# Editing a minibinder against the NTP pyrophosphohydrolase MazG

Target, a Rhodobacterales protein containing a putative MazG catalytic core domain: MRSVDELSDVSQQVSDIYASRFGIERDAVWHMAKLSEELGELQAAYLKLNGQGRTEASADALRGALEDEVADVFAQILLFARWQQIDIPEAVMRKWGQYLK

Starting binder, 92 residues: DKKREAYSSEIGAIIGIMVYARAWDGSEEALAFIRKAADRLLKLAQAVKEDNNPDYPDIVILVKAQQLVLADLAAKEGNFEIRDEMMKAKNN

This is the structural model for those sequences.
């Protein structure tokens, strides 16, 4: 099972490649845009899978698209957290983990 | 602060319109939703600019973020006029 740190490293490496290739400045506007965009794409993929949209894709393809959007949203959260120096596992355990005792 | 909340609510509405445009991508309805989102976002951006409230840098950041999002969405749907309108407004 891959750790949060491993996924953060992969996400950052891919993002660095794209930012260099396309001259992307990953400032506050960019991060807010990517978080909003990927969440919207996830929501649209979910609607399509449940018959609430326009698509010619098979059910299997729609399921794959939804999985891809979940990965995209998570990757953007990992990038934002790294940019803001947020320790995600620590934050989750502090905020949510307290209720498991 | 009721004015910050009103701006934030309008941003949320514009985001919601864009979700529908994505769900019905390639349709005439999606193109109409993109036009509606663009018109509302241009009006919001102008209102925020005219307000020029130094206490609302958060609203400015969020408006510019949605201009970028809508530009990318419009381009994916083949509407390069709206893409260009959003990018021009973002850079203004």
């Amino acid at each position: 099972m891959r750790s949060v740190d491993e996924l953060s490293d992969v996400s950052q490496q891919v993002s660095d490649i794209y930012a260099s290739r396309f001259g992307i400045e990953r400032d506050a506007v960019w991060h807010m845009a990517k978080l909003s965009e990927e969440l919207g794409e996830l929501q649209a993929a979910y609607l399509k899978l449940n018959g609430q949209g326009r698509t010619e894709a098979s059910a299997d393809a729609l399921r794959g698209a939804l999985e891809d959007e979940v990965a995209d949203v998570f990757a953007q959260i990992l990038l934002f957290a790294r940019w803001q120096q947020i320790d995600i596992p620590e934050a989750v355990m502090r905020k949510w983990g307290q209720y498991l005792k | 602060d009721k004015k910050r909340e009103a701006y934030s609510s309008e941003i949320g509405a514009i985001i919601g319109i864009m979700v529908y445009a994505r769900a019905w991508d390639g349709s005439e309805e999606a193109l109409a939703f993109i036009r509606k989102a663009a018109d509302r976002l241009l009006k919001l951006a102008q209102a925020v600019k005219e307000d020029n409230n130094p206490d609302y840098p958060d609203i400015v950041i969020l408006v510019k973020a949605q201009q970028l999002v809508l530009a990318d969405l419009a381009a994916k749907e083949g509407n390069f006029e709206i893409r260009d309108e959003m990018m021009k407004a973002k850079n203004n």

The site follows a helical stretch of the target, from a nonpolar patch (A28, V29, M32, A33), past polar S36 and acidic E37 and E41, to A44, L47 and K48. It ends in a loop containing Q52, G53 and R54. The binder's third helix covers the nonpolar patch and polar middle, while its first helix and the following loop cover the rest.

All structures and outcomes here are computed, so each verdict reflects a predicted interface score rather than a measured affinity. Every variant is made from the best design so far, called the parent sequence. Residues belong to the binder unless marked as the target's.

## V19W+G26Y

Problem: What follows from placing aromatic rings in the first helix and the loop after it?

Solution: The variant is far inferior by the score. In the parent sequence, V19 rests against target Q43 and G26 grazes target R54. With the edits, the binder cannot be placed reliably. The rings may be too bulky, or the loop may need glycine's flexibility, but neither edit can be singled out.

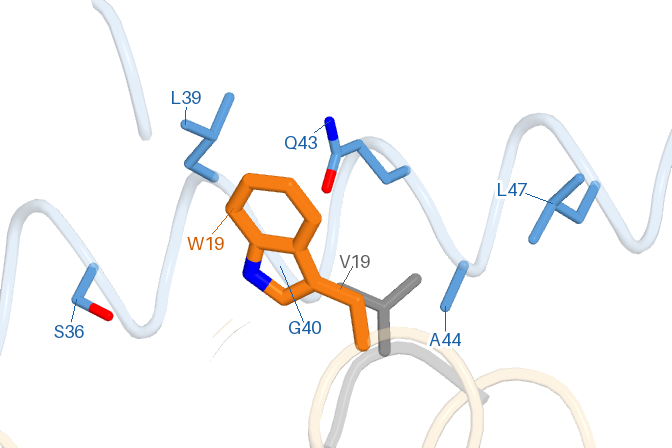
V19W near target G40, Q43, A44 and L47, with the old side chain gray, the new one orange and target residues blue. These views use one predicted model apiece and draw its polar contacts as dashes; some don't hold up in repeat predictions, and the text doesn't count them.

## K36E

Problem: How does reversing a charge in the second helix affect the design?

Solution: It is predicted to improve binding. Neither lysine nor glutamate makes a stable contact with the target here, so the contacts do not explain the gain. K36E joins the parent sequence.

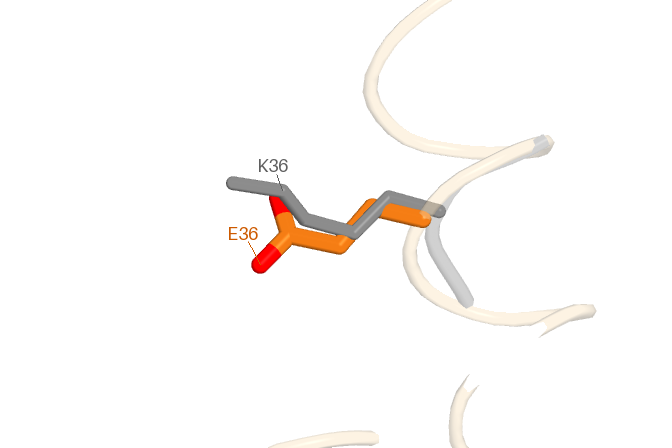
K36E, with no target residue near enough to be drawn.

## L68I

Problem: Does swapping a third-helix leucine for its isomer matter?

Solution: The score is essentially unchanged. Both side chains lie against target A33, suggesting that this nonpolar contact tolerates either branching pattern. The parent sequence keeps L68.

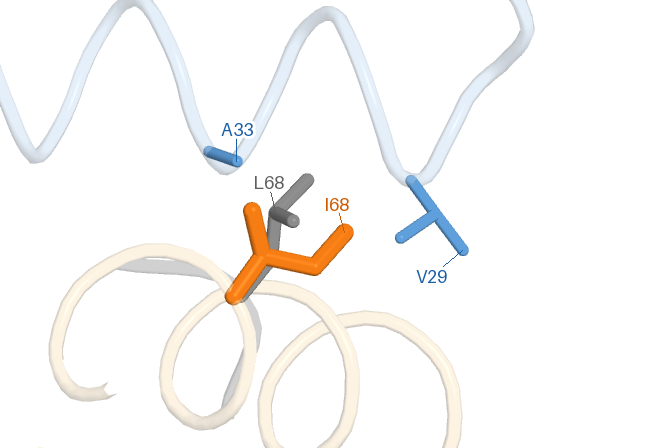
L68I beside target V29 and A33.

## D25I+A65L

Problem: What happens when a loop aspartate and a third-helix alanine become larger hydrophobic residues?

Solution: The pair is predicted to impair binding severely. In the parent sequence, D25 forms a salt bridge with target K48 and a backbone hydrogen bond to target R54, while A65 sits against target M32 and A33. No dependable binding arrangement emerges after the edits. Isoleucine cannot form the salt bridge and leucine may crowd the helices, so either could be responsible.

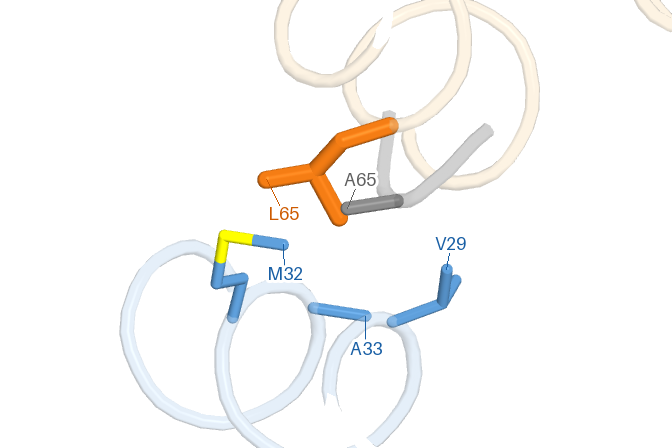
A65L with target V29, M32 and A33.

## I15S

Problem: How does the design fare with a small polar residue in place of this first-helix isoleucine?

Solution: It scores about level with the parent sequence, which retains I15. Isoleucine and serine alike only brush target S36, so there is probably little interaction to lose.

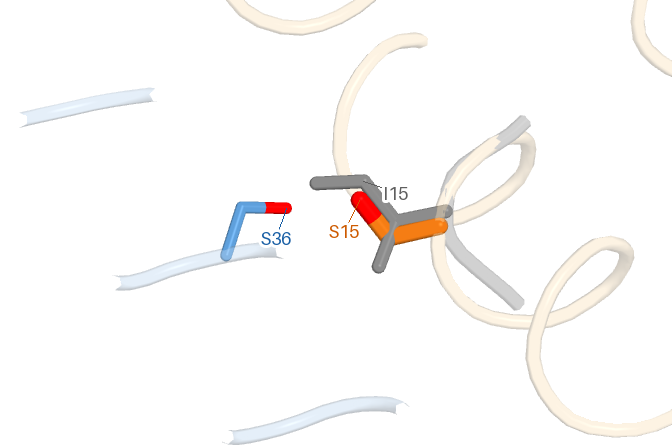
I15S near target S36.

## K90Y

Problem: What does exchanging lysine for tyrosine in the fourth helix do?

Solution: Predicted binding stays about the same. The ring, like the lysine, makes only glancing contact with target V29 and apparently adds no useful packing. K90 stays.

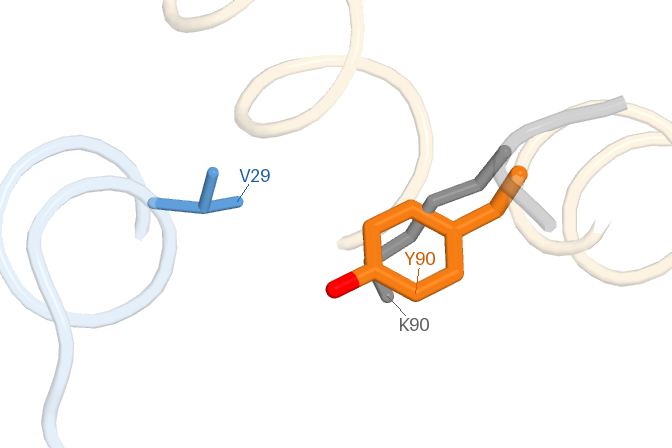
K90Y near target V29.

## A65L

Problem: How does this third-helix edit behave with D25 left in place?

Solution: Alone, it is far inferior by the score. Alanine's methyl group fits against target M32 and A33, whereas leucine again leaves the binder without a reliable placement. The helices probably approach too closely for the longer side chain. This edit suffices to account for the D25I+A65L result, leaving the effect of D25I unknown.

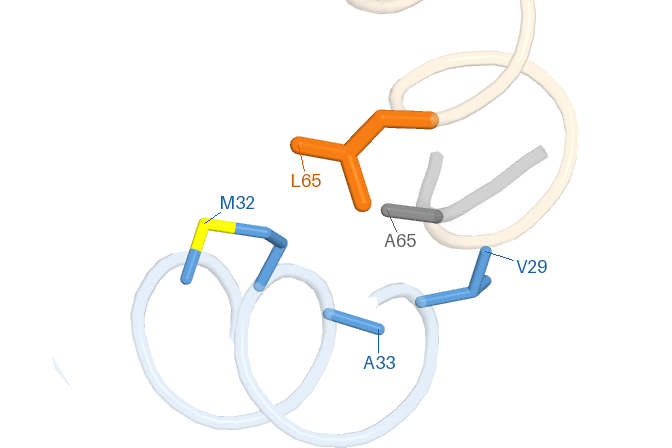
A65L beside target V29, M32 and A33.

## W24Q

Problem: What is the effect of replacing the tryptophan that ends the first helix with glutamine?

Solution: The edit is predicted to impair binding greatly. Tryptophan lies across target Q52, G53 and R54, but glutamine only skims the last two. Glycine leaves the target loop's backbone exposed, and a broad, flat ring probably covers it as a slender polar chain cannot.

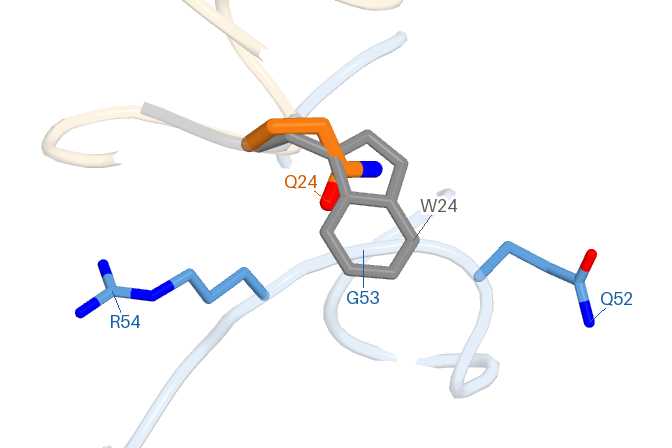
W24Q with target Q52, G53 and R54.

## Q66K

Problem: How does a positive charge at this third-helix position compare with a neutral amide?

Solution: By the score, it is far inferior. Lysine still touches target S36 but loses glutamine's hydrogen bond to it. Contacts also disappear between R22 and target A44, W24 and target R54, and I61 and target A28. Such scattered losses suggest that lysine's length or positive charge shifts the whole binder.

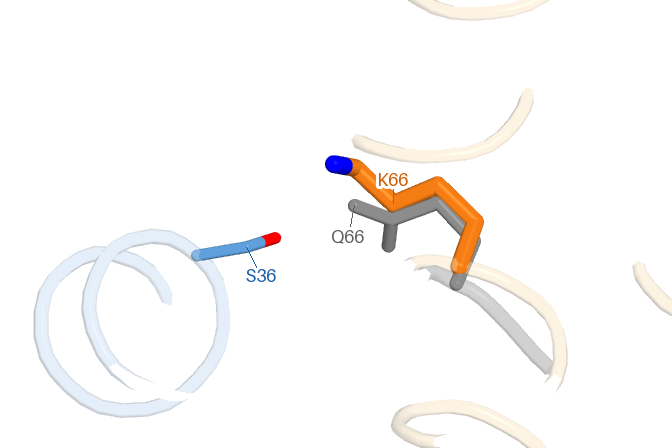
Q66K next to target S36.

## V69E+D72Q

Problem: What comes of moving a negative charge one turn back along the third helix?

Solution: The variant is inferior by the score. In the parent sequence, V69 nestles against target A33 and E37. E69 leaves the alanine and hydrogen bonds to target S36 and the backbone of target E37, while Q66 loses its own bond to that serine. Q72 removes a like charge near target E37 but hardly reaches it.

Elsewhere, R22 trades target A44 for E37, I61 loses target V29, and A65 and L68 gain target V29 and W30, respectively. The new bonds may not repay the cost of burying an acid beside another acid, though the two edits are not separated.

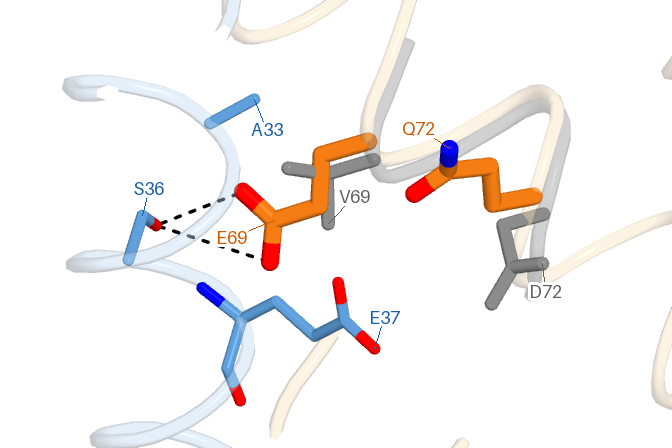
V69E+D72Q with target A33, S36 and E37.

## I15A+V69E

Problem: What if V69E is paired with an alanine in the first helix?

Solution: This combination is predicted to impair binding sharply. A15 gives up a faint contact with target S36. E69 makes the same hydrogen bonds as before, and again Q66 loses its bond to target S36 and R22 leaves target A44. D72 remains this time, so clustered negative charge near target E37 could explain the larger drop, although I15A may contribute.

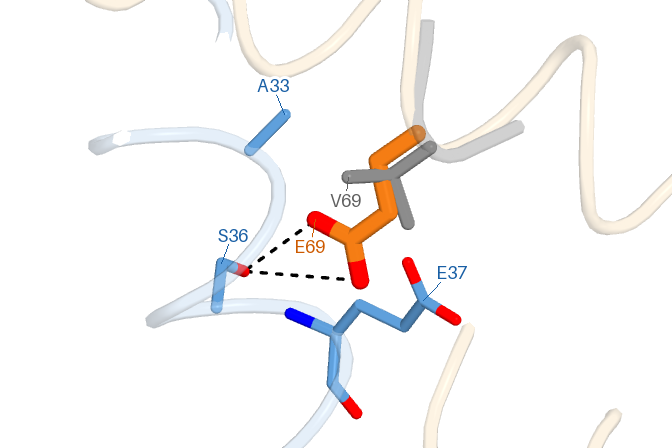
V69E near target A33, S36 and E37.

## A23Q+G26Q

Problem: How does the design respond when two small residues around the end of the first helix become glutamine?

Solution: It is far inferior by the score. Q23 keeps alanine's contacts with target A44 and L47 and its backbone-to-backbone hydrogen bond with target R54, and also reaches target G53. Q26 loses glycine's light touch on target R54. Nearby, R22 parts from target A44, W24 parts from target Q52, and D25 loses its backbone bond to target R54. The added bulk may displace these neighbors, but either edit could be the cause.

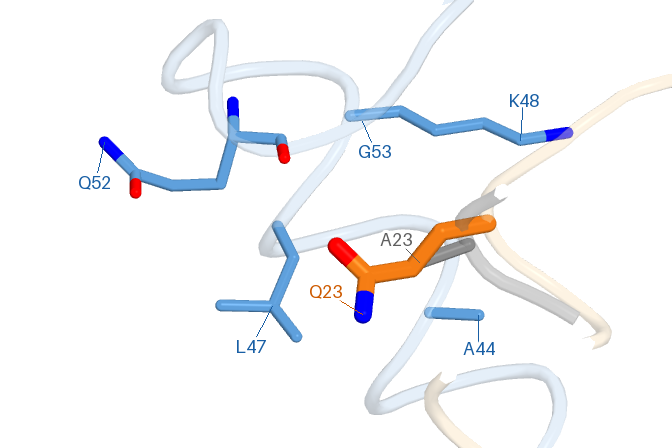
A23Q with target A44, L47, K48, Q52 and G53.

## I61V

Problem: What does trimming one carbon from this third-helix side chain do?

Solution: The two designs are comparable by the score. Valine preserves the contacts with target A28 and V29, so either branched hydrophobic residue seems adequate. I61 is retained.

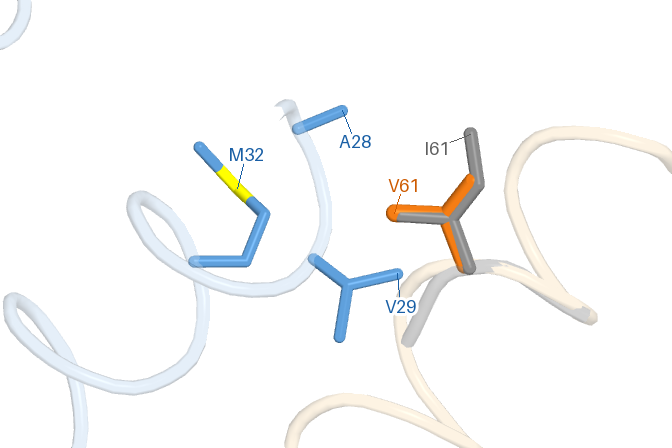
I61V beside target A28, V29 and M32.

## L62Q+V69E

Problem: What results when two hydrophobic residues of the third helix become polar?

Solution: The edits are predicted to impair binding greatly. L62 leans on target M32, whereas Q62 finds no lasting partner. E69 again gives up target A33 and hydrogen bonds to target S36. In addition, I61 loses target A28 and V29, and R22 loses target A44. The helix appears to loosen from the nonpolar patch. Every variant containing V69E is inferior, which casts suspicion on that edit without isolating it.

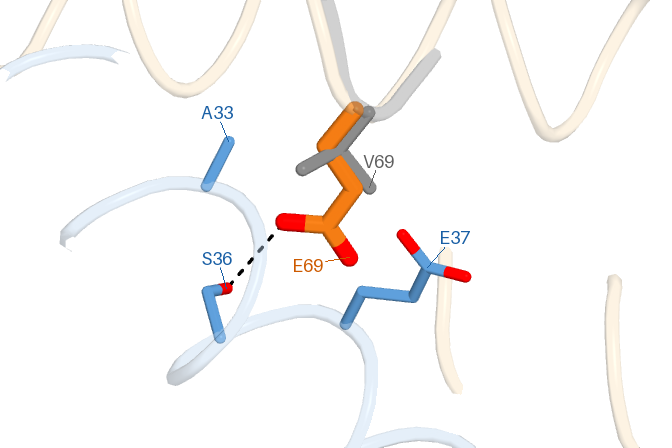
V69E beside target A33, S36 and E37.

## D25E+Q66E

Problem: What is the effect of placing glutamate both in the loop and in the third helix?

Solution: The variant is superior by the score. E25 keeps the salt bridge with target K48 and the backbone hydrogen bond to target R54, and its longer side chain now also lies against that lysine. E66 preserves the hydrogen bond to target S36. Glutamate and glutamine can both accept a bond from a hydroxyl, which charged lysine cannot. The added packing may explain the gain, but neither edit is tested alone. Both enter the parent sequence.

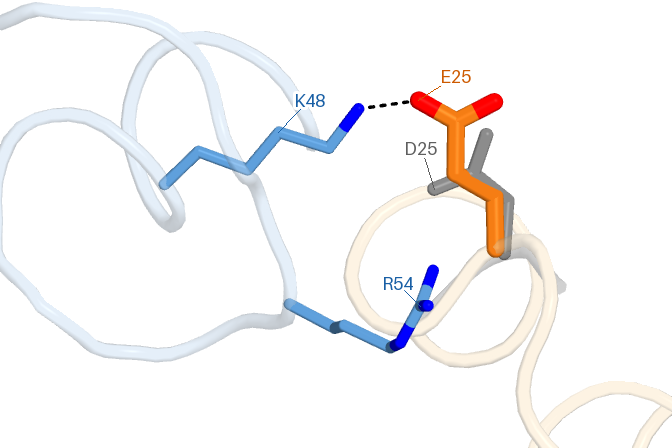
D25E with target K48 and R54.

## P57A+D72N

Problem: What happens when the third helix exchanges a proline for alanine and an aspartate for its amide?

Solution: The pair is predicted to improve binding. Neither P57 nor A57 makes a consistent contact with the target. D72 holds a negative charge close to target E37, whereas N72 hydrogen bonds to it. The gain comes even though W24 loses target Q52 and K76 loses its salt bridges with target E37 and E41. Turning a repulsion into a hydrogen bond is a plausible reason, though alanine may also suit the helix better. Both edits are carried forward.

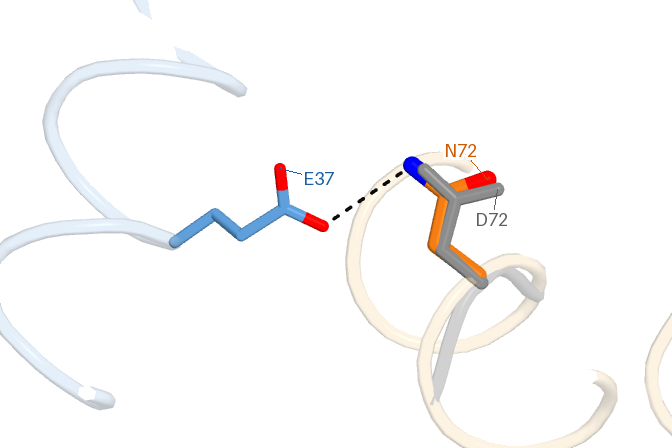
D72N next to target E37.

## A23G

Problem: How does removing a methyl group from the first helix affect the design?

Solution: The result is inferior by the score. Glycine keeps the backbone-to-backbone hydrogen bond with target R54 but loses alanine's contacts with target A44 and L47. The methyl group probably fills a small nonpolar space, and glycine may also make the helix less stable. A23 stays.

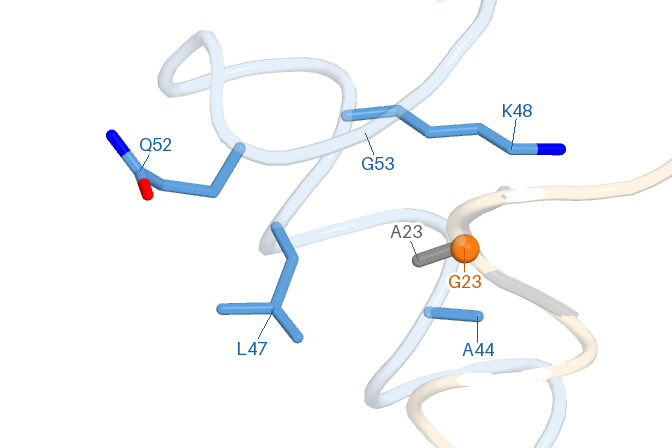
A23G with target A44, L47, K48, Q52 and G53.

## K36E+D25E+Q66E+P57A+D72N

The best design overall carries these five edits. It is far superior to the starting binder by the score, and its interface is predicted with confidence.

Final binder: DKKREAYSSEIGAIIGIMVYARAWEGSEEALAFIREAADRLLKLAQAVKEDNNPDYADIVILVKAEQLVLANLAAKEGNFEIRDEMMKAKNN

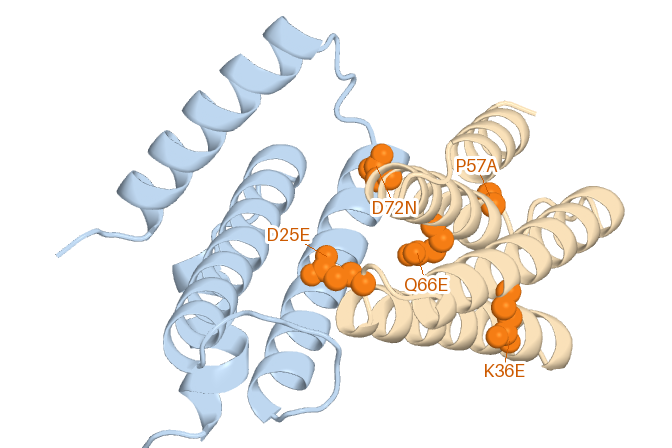
The final complex, with the target pale blue, the binder pale orange and the side chains that differ from the start as orange spheres.

## What this target wants from a binder

Over the target's nonpolar patch, the predictions favor a close-fitting hydrophobic helix face, made of I61, L62, A65, L68 and V69. Positions 61 and 68 tolerate similar branched residues, while position 65 is best kept small. In the polar middle, they favor a hydrogen bond acceptor at position 66 for target S36 and a neutral donor, asparagine, at position 72 for target E37.

At the other end, the favored design keeps V19 against target Q43 and pairs R22 with target E41. It has alanine at position 23 against target A44 and L47, a broad aromatic ring at position 24 over the target loop, and glutamate at position 25 reaching target K48.

The clearest things to avoid, each predicted to impair binding alone, are leucine at 65, lysine at 66, glutamine at 24 and glycine at 23. Paired edits also argue, less certainly, against an acid at 69, a polar residue at 62 and added bulk at 19, 23 or 26.